# Minibinder design against a fumarylacetoacetase-like protein

An arginine on a target helix distinguishes this site: in the starting complex it meets a serine, a leucine and an aspartate of the binder, combining hydrogen bonding, nonpolar contact and charge pairing. The target is a fumarylacetoacetase-like C-terminal domain-containing protein from Pseudomonadota.

Target sequence: MNHLFAPEAPVSLTIHGSDQTFPVRRVYCVGRNYAAHAREMGFDPEREPPFFFCKPADAVVPVAAGSTLELAYPSQTGNYHYEIELVAAIGKGGCDIPLEQAEEHVWGYAVGLDMTRRDLQMRMREMGRPWEIGKAFDRSAPIGPLYPASQVGHPRHAAISLQVDGEDRQRSDIDQLIWSVAETVSYLSRFFELRPGDLVFTGTPEGVGAVERGERMLGAIDGLGELSVRVV

Starting minibinder, 88 residues: PSREQINFFYEALSPQLDYAFALVEERAEAREAGDEEKLRKVEREFEEMLEKTREHFAKKGKEKGSPEDYRELAEEAVARLRAVWDAN

Co-folded model of the target and the binder:
């Protein structure tokens, strides 16, 4: 194979309790997957169900346990938002995966941030255009260490939270997901051939908001450690 | 506007945009079918959505002691929702 230029190695997550890494293939994301946020605005979740969008794999920024990522405030936005999310990592591929088999395809879980240029995303939504400039930009997916399901199981209940400079901004439980992890994997596999290395951001609870330069985000999910990011 | 006001604005506007597009789709379906009763119902639902949006902002403005600021934000949100409706 004689490439025009050397290809970069895939972005890879650290794995809790292992010297191996998890190479990222694709990043799938679920929007509007927590019922409390939809209901606050008078929505019926059945009328406005969750949906999928993507981030490129090289937008992922792995953050090792105990480290704080310094994350530059991105250009072209005045409204840079956090979204704390449970991330599921696919270890076994498939398509048309039955719901009762879906958990077997998940190798592990991590804390992630679906960083968003909110003003750009909303402008695109208003025009009925794809959201890539608001969602799929460089370094828009910081992710902490991956916890193997062999160590943590497949959590159905776990507190999920985000603090900014020690102030609670998001706090919920993953049992509030409209589509469970298993449901998400099953539904996603109807439209895409899932493969090892695929990540699924499963949605964010209420309390999304702006972060400013100099502020530190500390995300956590019970049993999955912490994700620390400082905006610079 | 303050950070809190901007965060509230986008958080409040986001689901209303989804609803506005759902109503736009229902309106298009009613027009295609020639269903005048459905068309009037969808138009009423859109105007009700705008009023509920104003009420949501007004409630927050009262809670925060800044009713004028939140009224201005409400009218901006309503204007953006109406632009979606009018453009489709």
């Amino acid at each position: 194979m004689n490439h025009l230029f050397a290809p970069e190695a895939p972005v890879s997550l650290t794995i809790h309790g292992s010297d191996q890494t998890f190479p990222v293939r694709r990043v799938y994301c679920v929007g509007r997957n927590y019922a409390a946020h939809a209901r606050e605005m008078g929505f019926d979740p059945e009328r406005e169900p969750p949906f999928f969008f993507c981030k490129p794999a090289d937008a992922v920024v792995p953050v090792a346990a105990g480290s704080t990522l310094e994350l530059a405030y991105p250009s072209q936005t005045g409204n840079y938002h956090y979204e704390i999310e449970l991330v599921a990592a696919i270890g076994k591929g498939g398509c048309d995966i039955p719901l009762e088999q879906a958990e077997e395809h998940v190798w592990g879980y991590a804390v992630g941030l679906d960083m968003t240029r909110r003003d750009l995303q909303m402008r695109m939504r208003e025009m009925g255009r794809p959201w890539e400039i608001g969602k799929a930009f460089d370094r828009s997916a910081p992710i902490g260490p991956l916890y193997p399901a062999s160590q943590v199981g497949h959590p159905r209940h776990a507190a999920i939270s985000l603090q900014v400079d020690g102030e609670d901004r998001q706090r919920s439980d993953i049992d509030q997901l409209i589509w469970s992890v298993a449901e998400t994997v099953s539904y996603l596999s109807r439209f895409f051939e899932l493969r090892p290395g695929d990540l699924v951001f499963t949605g964010t609870p209420e309390g999304v908001g702006a972060v400013e330069r100099g502020e530190r985000m500390l995300g956590a999910i019970d049993g999955l450690g912490e994700l620390s990011v400082r905006v610079v | 506007p303050s950070r809190e006001q901007i965060n509230f604005f986008y958080e409040a506007l986001s689901p209303q945009l989804d609803y506005a597009f759902a109503l736009v789709e229902e309106r298009a379906e009613a027009r295609e079918a020639g269903d005048e009763e459905k068309l009037r119902k969808v138009e009423r639902e859109f105007e009700e959505m705008l009023e509920k949006t104003r009420e949501h902002f007004a409630k927050k403005g009262k809670e925060k002691g800044s009713p004028e600021d939140y009224r201005e934000l409400a009218e901006e949100a309503v204007a953006r929702l109406r632009a979606v409706w009018d453009a489709n």

That arginine is target R125, and the binder's first helix, which supplies most of the interface, runs past it. All structures here are predicted, and every change in binding is a computational model's judgment rather than a measurement. Each design mutates the incumbent, the best binder so far.

## 1. Position 21

The first mutation is F to M at position 21, in helix 1, where phenylalanine grazes target R125, E126 and G128. Predicted binding is essentially unchanged, and the start remains the incumbent. Methionine only brushes R125, so one loose contact apparently replaces another.

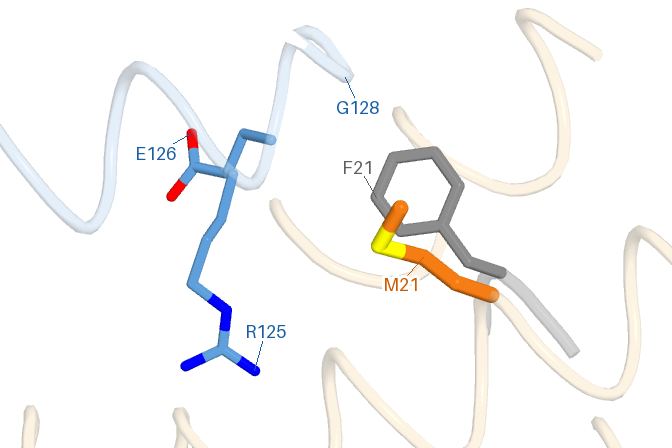
F to M at position 21 beside target R125, E126 and G128, with the old side chain gray, the new one orange and target residues blue. In every panel, a dashed line is a polar contact in that particular model; the text follows the consensus of the predictions, so the two can differ.

## 2. Position 3

R to Y at position 3 replaces an arginine that forms salt bridges with target E212 and E215 but lies near target R169. The modelled interface holds level, and the mutation is not kept. Tyrosine lightly touches R169 and E212. Relief from repulsion may offset the lost attraction.

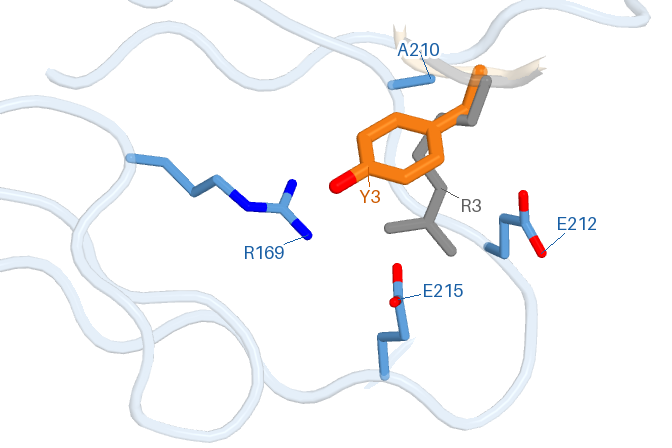
R to Y at position 3, near target R169, E212 and E215.

## 3. Position 21

F to W at position 21 enlarges the ring that skims target R125, E126 and G128. This design is a far better predicted binder and becomes the incumbent.

Tryptophan hydrogen-bonds to the R125 backbone and rests against G128. Its indole offers a broad face and an NH donor, a combination that phenylalanine and methionine lack and that probably suits this exposed backbone. Binder E11 also gains a hydrogen bond to the backbone of target G207, but that bond appears in designs 1 and 2 without benefit.

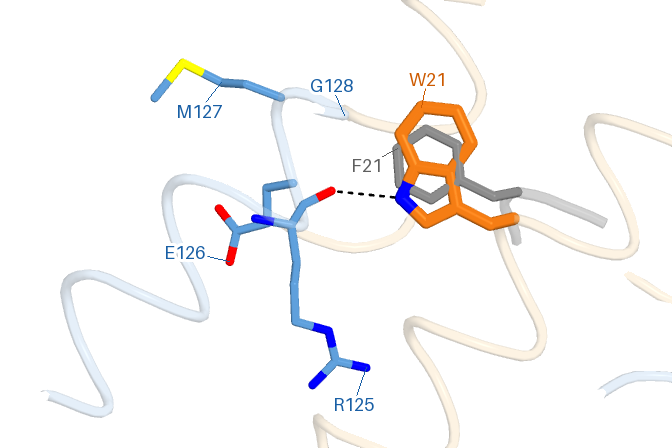
F to W at position 21, with target R125 through G128.

## 4. Positions 3 and 10

R to K at position 3 accompanies Y to E at position 10. The arginine engages target E212 and E215, while the tyrosine lies among target N79, H81, R118, D119 and M122. Predicted binding is reduced, so neither is kept. Lysine pairs with E212, and glutamate preserves a hydrogen bond to N79, but the ring's packing and the E215 bridge are gone. Either loss could matter.

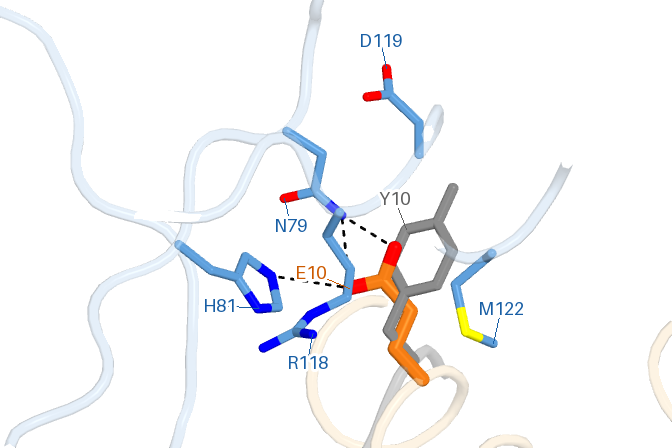
Y to E at position 10, among target N79, H81, R118, D119 and M122.

## 5. Positions 14 and 53

This design combines S to E at position 14 with T to L at position 53. The serine hydrogen-bonds to target R125; the threonine, in helix 2, has no consistent target contact. The modelled interface deteriorates, and the incumbent stands.

Glutamate forms salt bridges with target R118 and R125, leucine grazes target M41, and binder E11 loses its bond to target G207. Burying a larger, charged group may cost more than the bridges repay, although the leucine could also contribute.

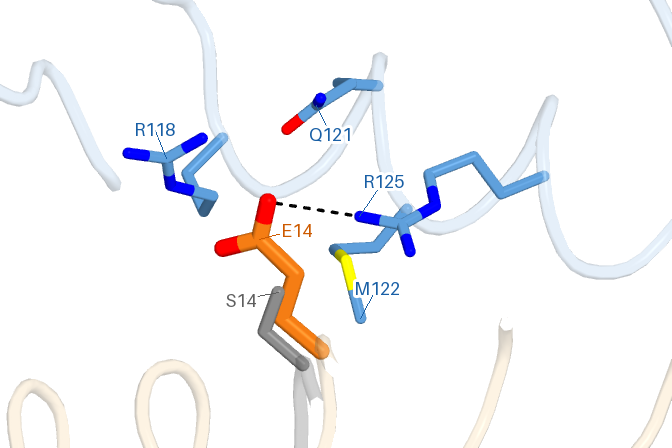
S to E at position 14, facing target R118, M122 and R125.

## 6. Positions 13 and 17

L to Q at position 13 and L to P at position 17 replace leucines that lie against target M122, the latter also reaching R125 and E126. Predicted binding is sharply reduced, and both are discarded. The model cannot place this binder reliably. Proline plausibly disrupts helix 1, while glutamine may weaken its nonpolar face.

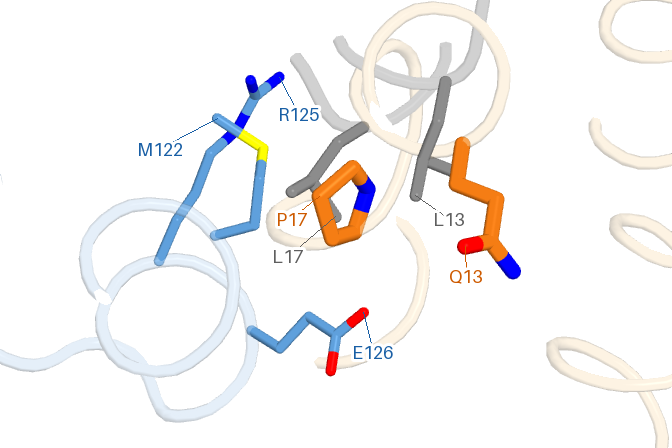
L to Q at position 13 and L to P at position 17, with target M122, R125 and E126.

## 7. Positions 21 and 22

Here W to Y at position 21 joins A to R at position 22. The tryptophan engages the target's R125 backbone and G128, and the alanine just reaches target R47 and E48. The result is a much poorer predicted binder and is dropped.

Tyrosine bonds to the backbone of target E126 instead, without the G128 packing. Arginine pairs with E48, but binder Y19 and E45 lose their contacts with R47. A poorer ring fit or a disturbed R47 could explain the decline.

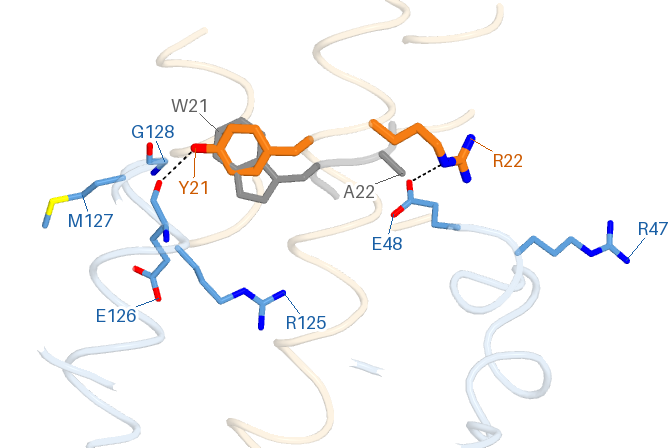
W to Y at position 21 and A to R at position 22, with target R47, E48 and R125 through G128.

## 8. Positions 6 and 15

I to E at position 6 comes with P to I at position 15. Both original residues make only glancing contact, isoleucine with target N79 and proline with target F43 and E48. The modelled interface improves greatly, and both mutations join W21 in the new incumbent.

Binder E6 hydrogen-bonds to N79, and I15 nestles against target A38, M41 and F43. Nearby, binder E11 and A12 gain contact with target V208 and M41, respectively. Isoleucine probably suits this nonpolar patch, and removing proline may steady the helix, but neither mutation is tested alone.

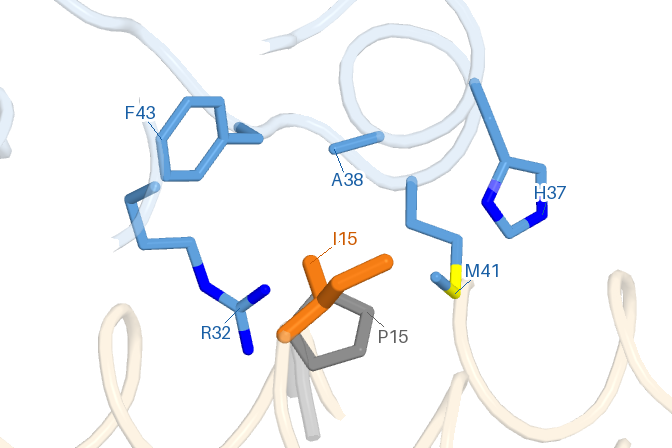
P to I at position 15, among target R32, H37, A38, M41 and F43.

## 9. Positions 3 and 13

The mutations are R to I at position 3, where arginine bridges to target E212 and E215, and L to R at position 13, where leucine covers target M122. Predicted binding is greatly reduced, leaving the incumbent in place. Isoleucine scarcely reaches E212, and the new arginine leaves M122 to pair with target E126. Since design 2 tolerates losing the position 3 bridges, suspicion falls on position 13, though this remains unproven.

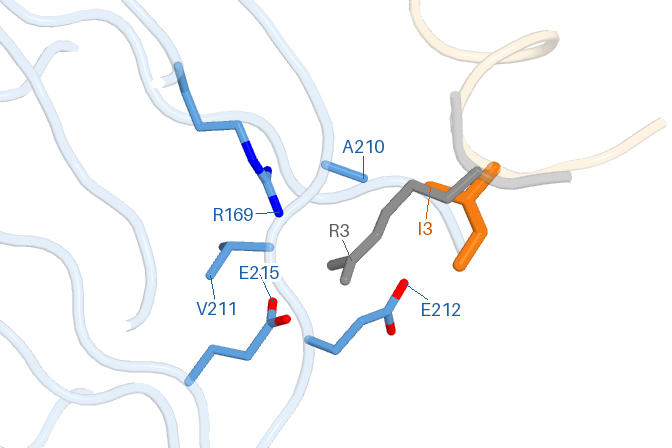
R to I at position 3, near target R169, A210, E212 and E215.

## 10. Positions 11 and 26

E to R at position 11 and E to R at position 26 each reverse a charge. Binder E11 sits along the target's E206 to V208 loop, and binder E26 pairs with target R47. This is a far poorer predicted binder, and it is set aside. No dependable bound arrangement emerges. Repulsion from R47 and a mismatch at the loop are both plausible causes.

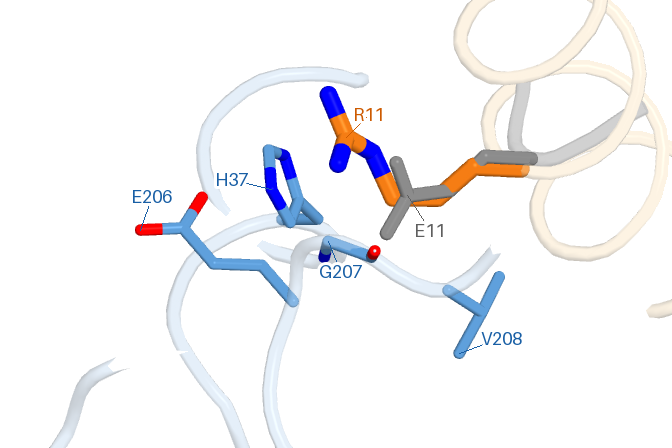
E to R at position 11, with target H37 and E206 through V208.

## 11. Positions 7 and 18

N to H at position 7 is paired with D to H at position 18. The asparagine touches target G209 and bonds to the A210 backbone; the aspartate bridges target R32 and R125. The modelled interface deteriorates severely, and neither carries forward. The binder's placement is too uncertain to assign contacts. Histidine, bulkier and mostly neutral, probably substitutes poorly for one or both short side chains.

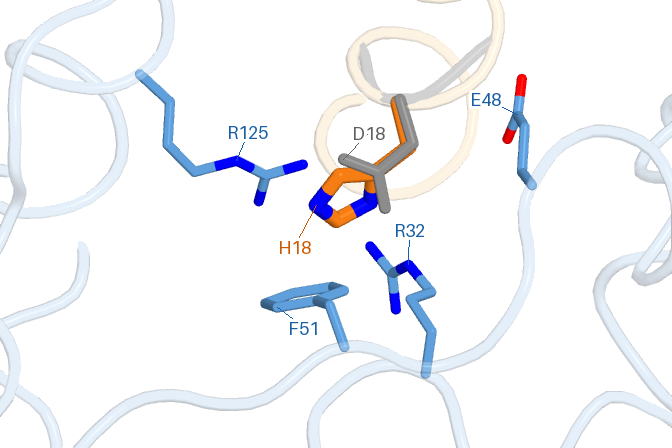
D to H at position 18, overlaid on the incumbent's pose, with target R32, E48, F51 and R125.

## 12. Positions 21 and 26

W to F at position 21 replaces the indole lying against target R125 and G128, while E to K at position 26 replaces a partner of target R47. Predicted binding is reduced, and the incumbent stays. Phenylalanine loses the backbone hydrogen bond, consistent with design 3, and lysine puts positive charge beside R47. The lysine's own effect cannot be separated out.

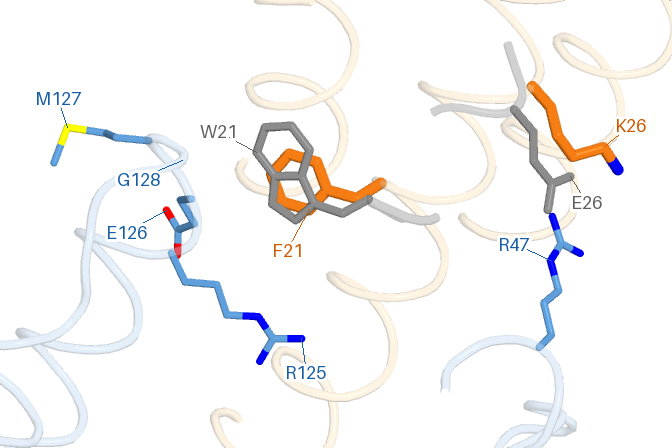
W to F at position 21 and E to K at position 26, with target R47 and R125 through G128.

## 13. Positions 11 and 45

Next come E to W at position 11 and E to M at position 45. The first glutamate bonds to the backbone of target G207; the second reaches from helix 2 to pair with target R47. The design is a much poorer predicted binder and is not retained. Tryptophan leaves the loop for target H37, and methionine only skims R47. Neither can reproduce a carboxylate's interactions, which likely contributes.

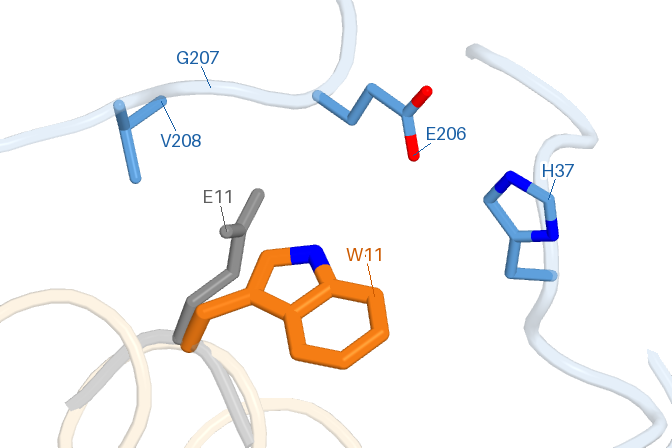
E to W at position 11, beside target H37 and E206 through V208.

## 14. Position 17

L to F at position 17 alters a side chain seated against target M122, R125 and E126. The modelled interface deteriorates, so leucine stays. Phenylalanine touches the same residues, and the local contacts do not explain the result. Its bulk may shift the helix, since distant binder R3 loses its bridge to target E215.

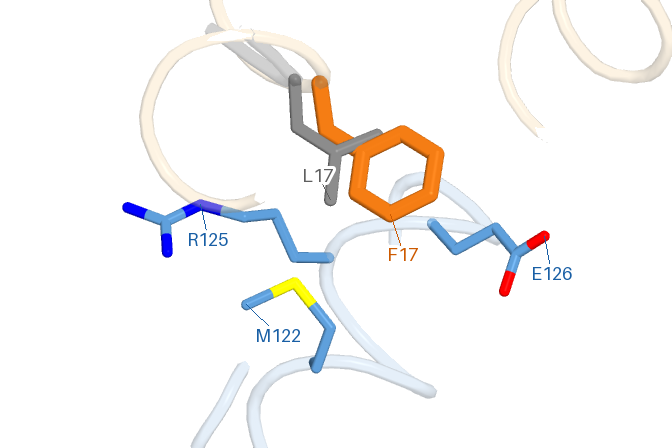
L to F at position 17, against target M122, R125 and E126.

## 15. Position 7

N to L at position 7 replaces the amide that contacts target G209 and bonds to the A210 backbone. Predicted binding is strongly reduced, and asparagine is retained. Leucine settles against target G207 and V208, while binder R3, Y10 and E11 lose contacts. The two side chains are similar in size, suggesting that this loop needs a hydrogen-bonding partner.

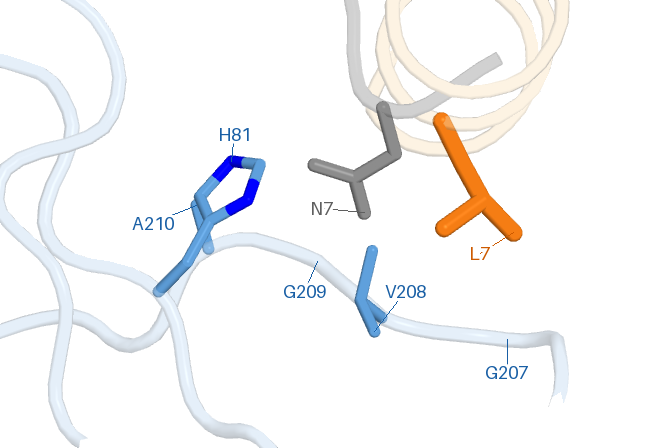
N to L at position 7, with target H81 and G207 through A210.

## 16. Positions 56 and 80

H to N at position 56 changes a helix 2 contact with target M41, and R to L at position 80 changes a helix 3 salt bridge to target E126. The pair makes a poorer predicted binder and is dropped. Asparagine keeps the M41 contact and adds a backbone hydrogen bond, while leucine touches E126 without pairing charges. That loss may be responsible, as may binder S14 losing its bonds to target R32.

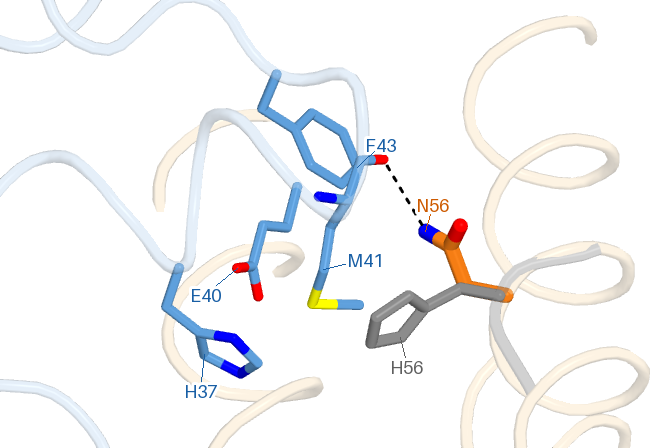
H to N at position 56, near target H37, E40, M41 and F43.

## 17. Positions 14 and 19

S to P at position 14 accompanies Y to R at position 19. The serine hydrogen-bonds to target R32 and R125, and the tyrosine lies against target G42. Predicted binding is reduced, and the incumbent holds. Proline touches target M122 and R125 without those bonds, while arginine reaches target E48 and the M41 backbone. Lost hydrogen bonds and helix strain may outweigh the new contacts.

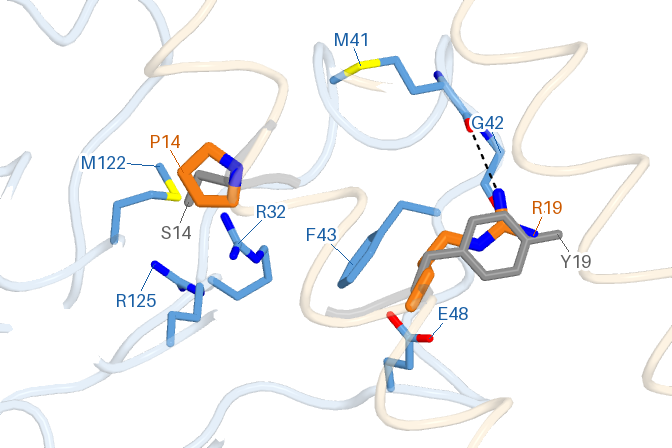
S to P at position 14 and Y to R at position 19, with target R32, M41, G42, E48, M122 and R125.

## 18. Position 22

A to G at position 22 removes a methyl group resting against target R47 and E48. Predicted binding is about the same, and alanine stays. Glycine merely brushes E48, suggesting that the methyl adds little. Binder S14 also loses its bonds to target R32 here, which weakens that explanation for design 16.

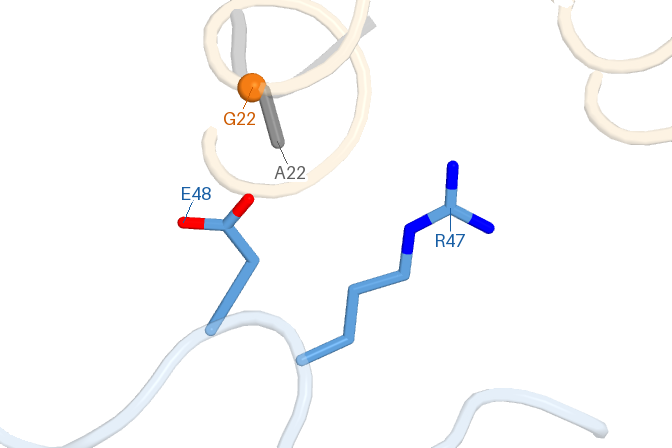
A to G at position 22, beside target R47 and E48.

## The best design and what the target favors

Design 8 is the best overall and a far better predicted binder than the start. It carries I to E at position 6, P to I at position 15 and F to W at position 21.

Final sequence: PSREQENFFYEALSIQLDYAWALVEERAEAREAGDEEKLRKVEREFEEMLEKTREHFAKKGKEKGSPEDYRELAEEAVARLRAVWDAN

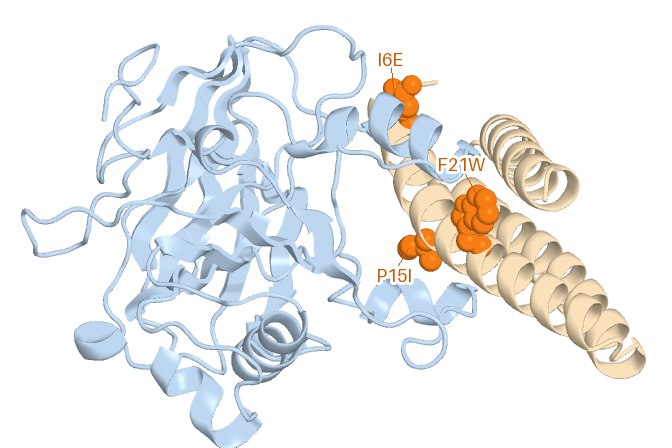
The final complex, with the target pale blue, the binder pale orange and side chains that differ from the start as orange spheres.

The predictions favor an unbroken first helix that satisfies the target's exposed backbone. Single mutations give the clearest guidance: tryptophan at position 21 for the backbone of target R125, asparagine at 7 for that of target A210, and leucine over phenylalanine at 17.

Paired mutations give less certain support for the rest. On the binder, they favor an aromatic ring at 10 and a nonpolar residue at 13 around target M122, and isoleucine at 15 against target A38, M41 and F43. They also favor a small hydrogen-bonding residue at 14 and acidic side chains at 6 for target N79, at 11 for target G207, at 18 for target R32 and R125, and at 26 and 45 for target R47. Arginine at 80 complements target E126.

Binder positions 3 and 22 tolerate some change. The predictions argue against proline within helix 1, against positive charge facing the target's arginines, and against trading a well-fitted contact for a new salt bridge.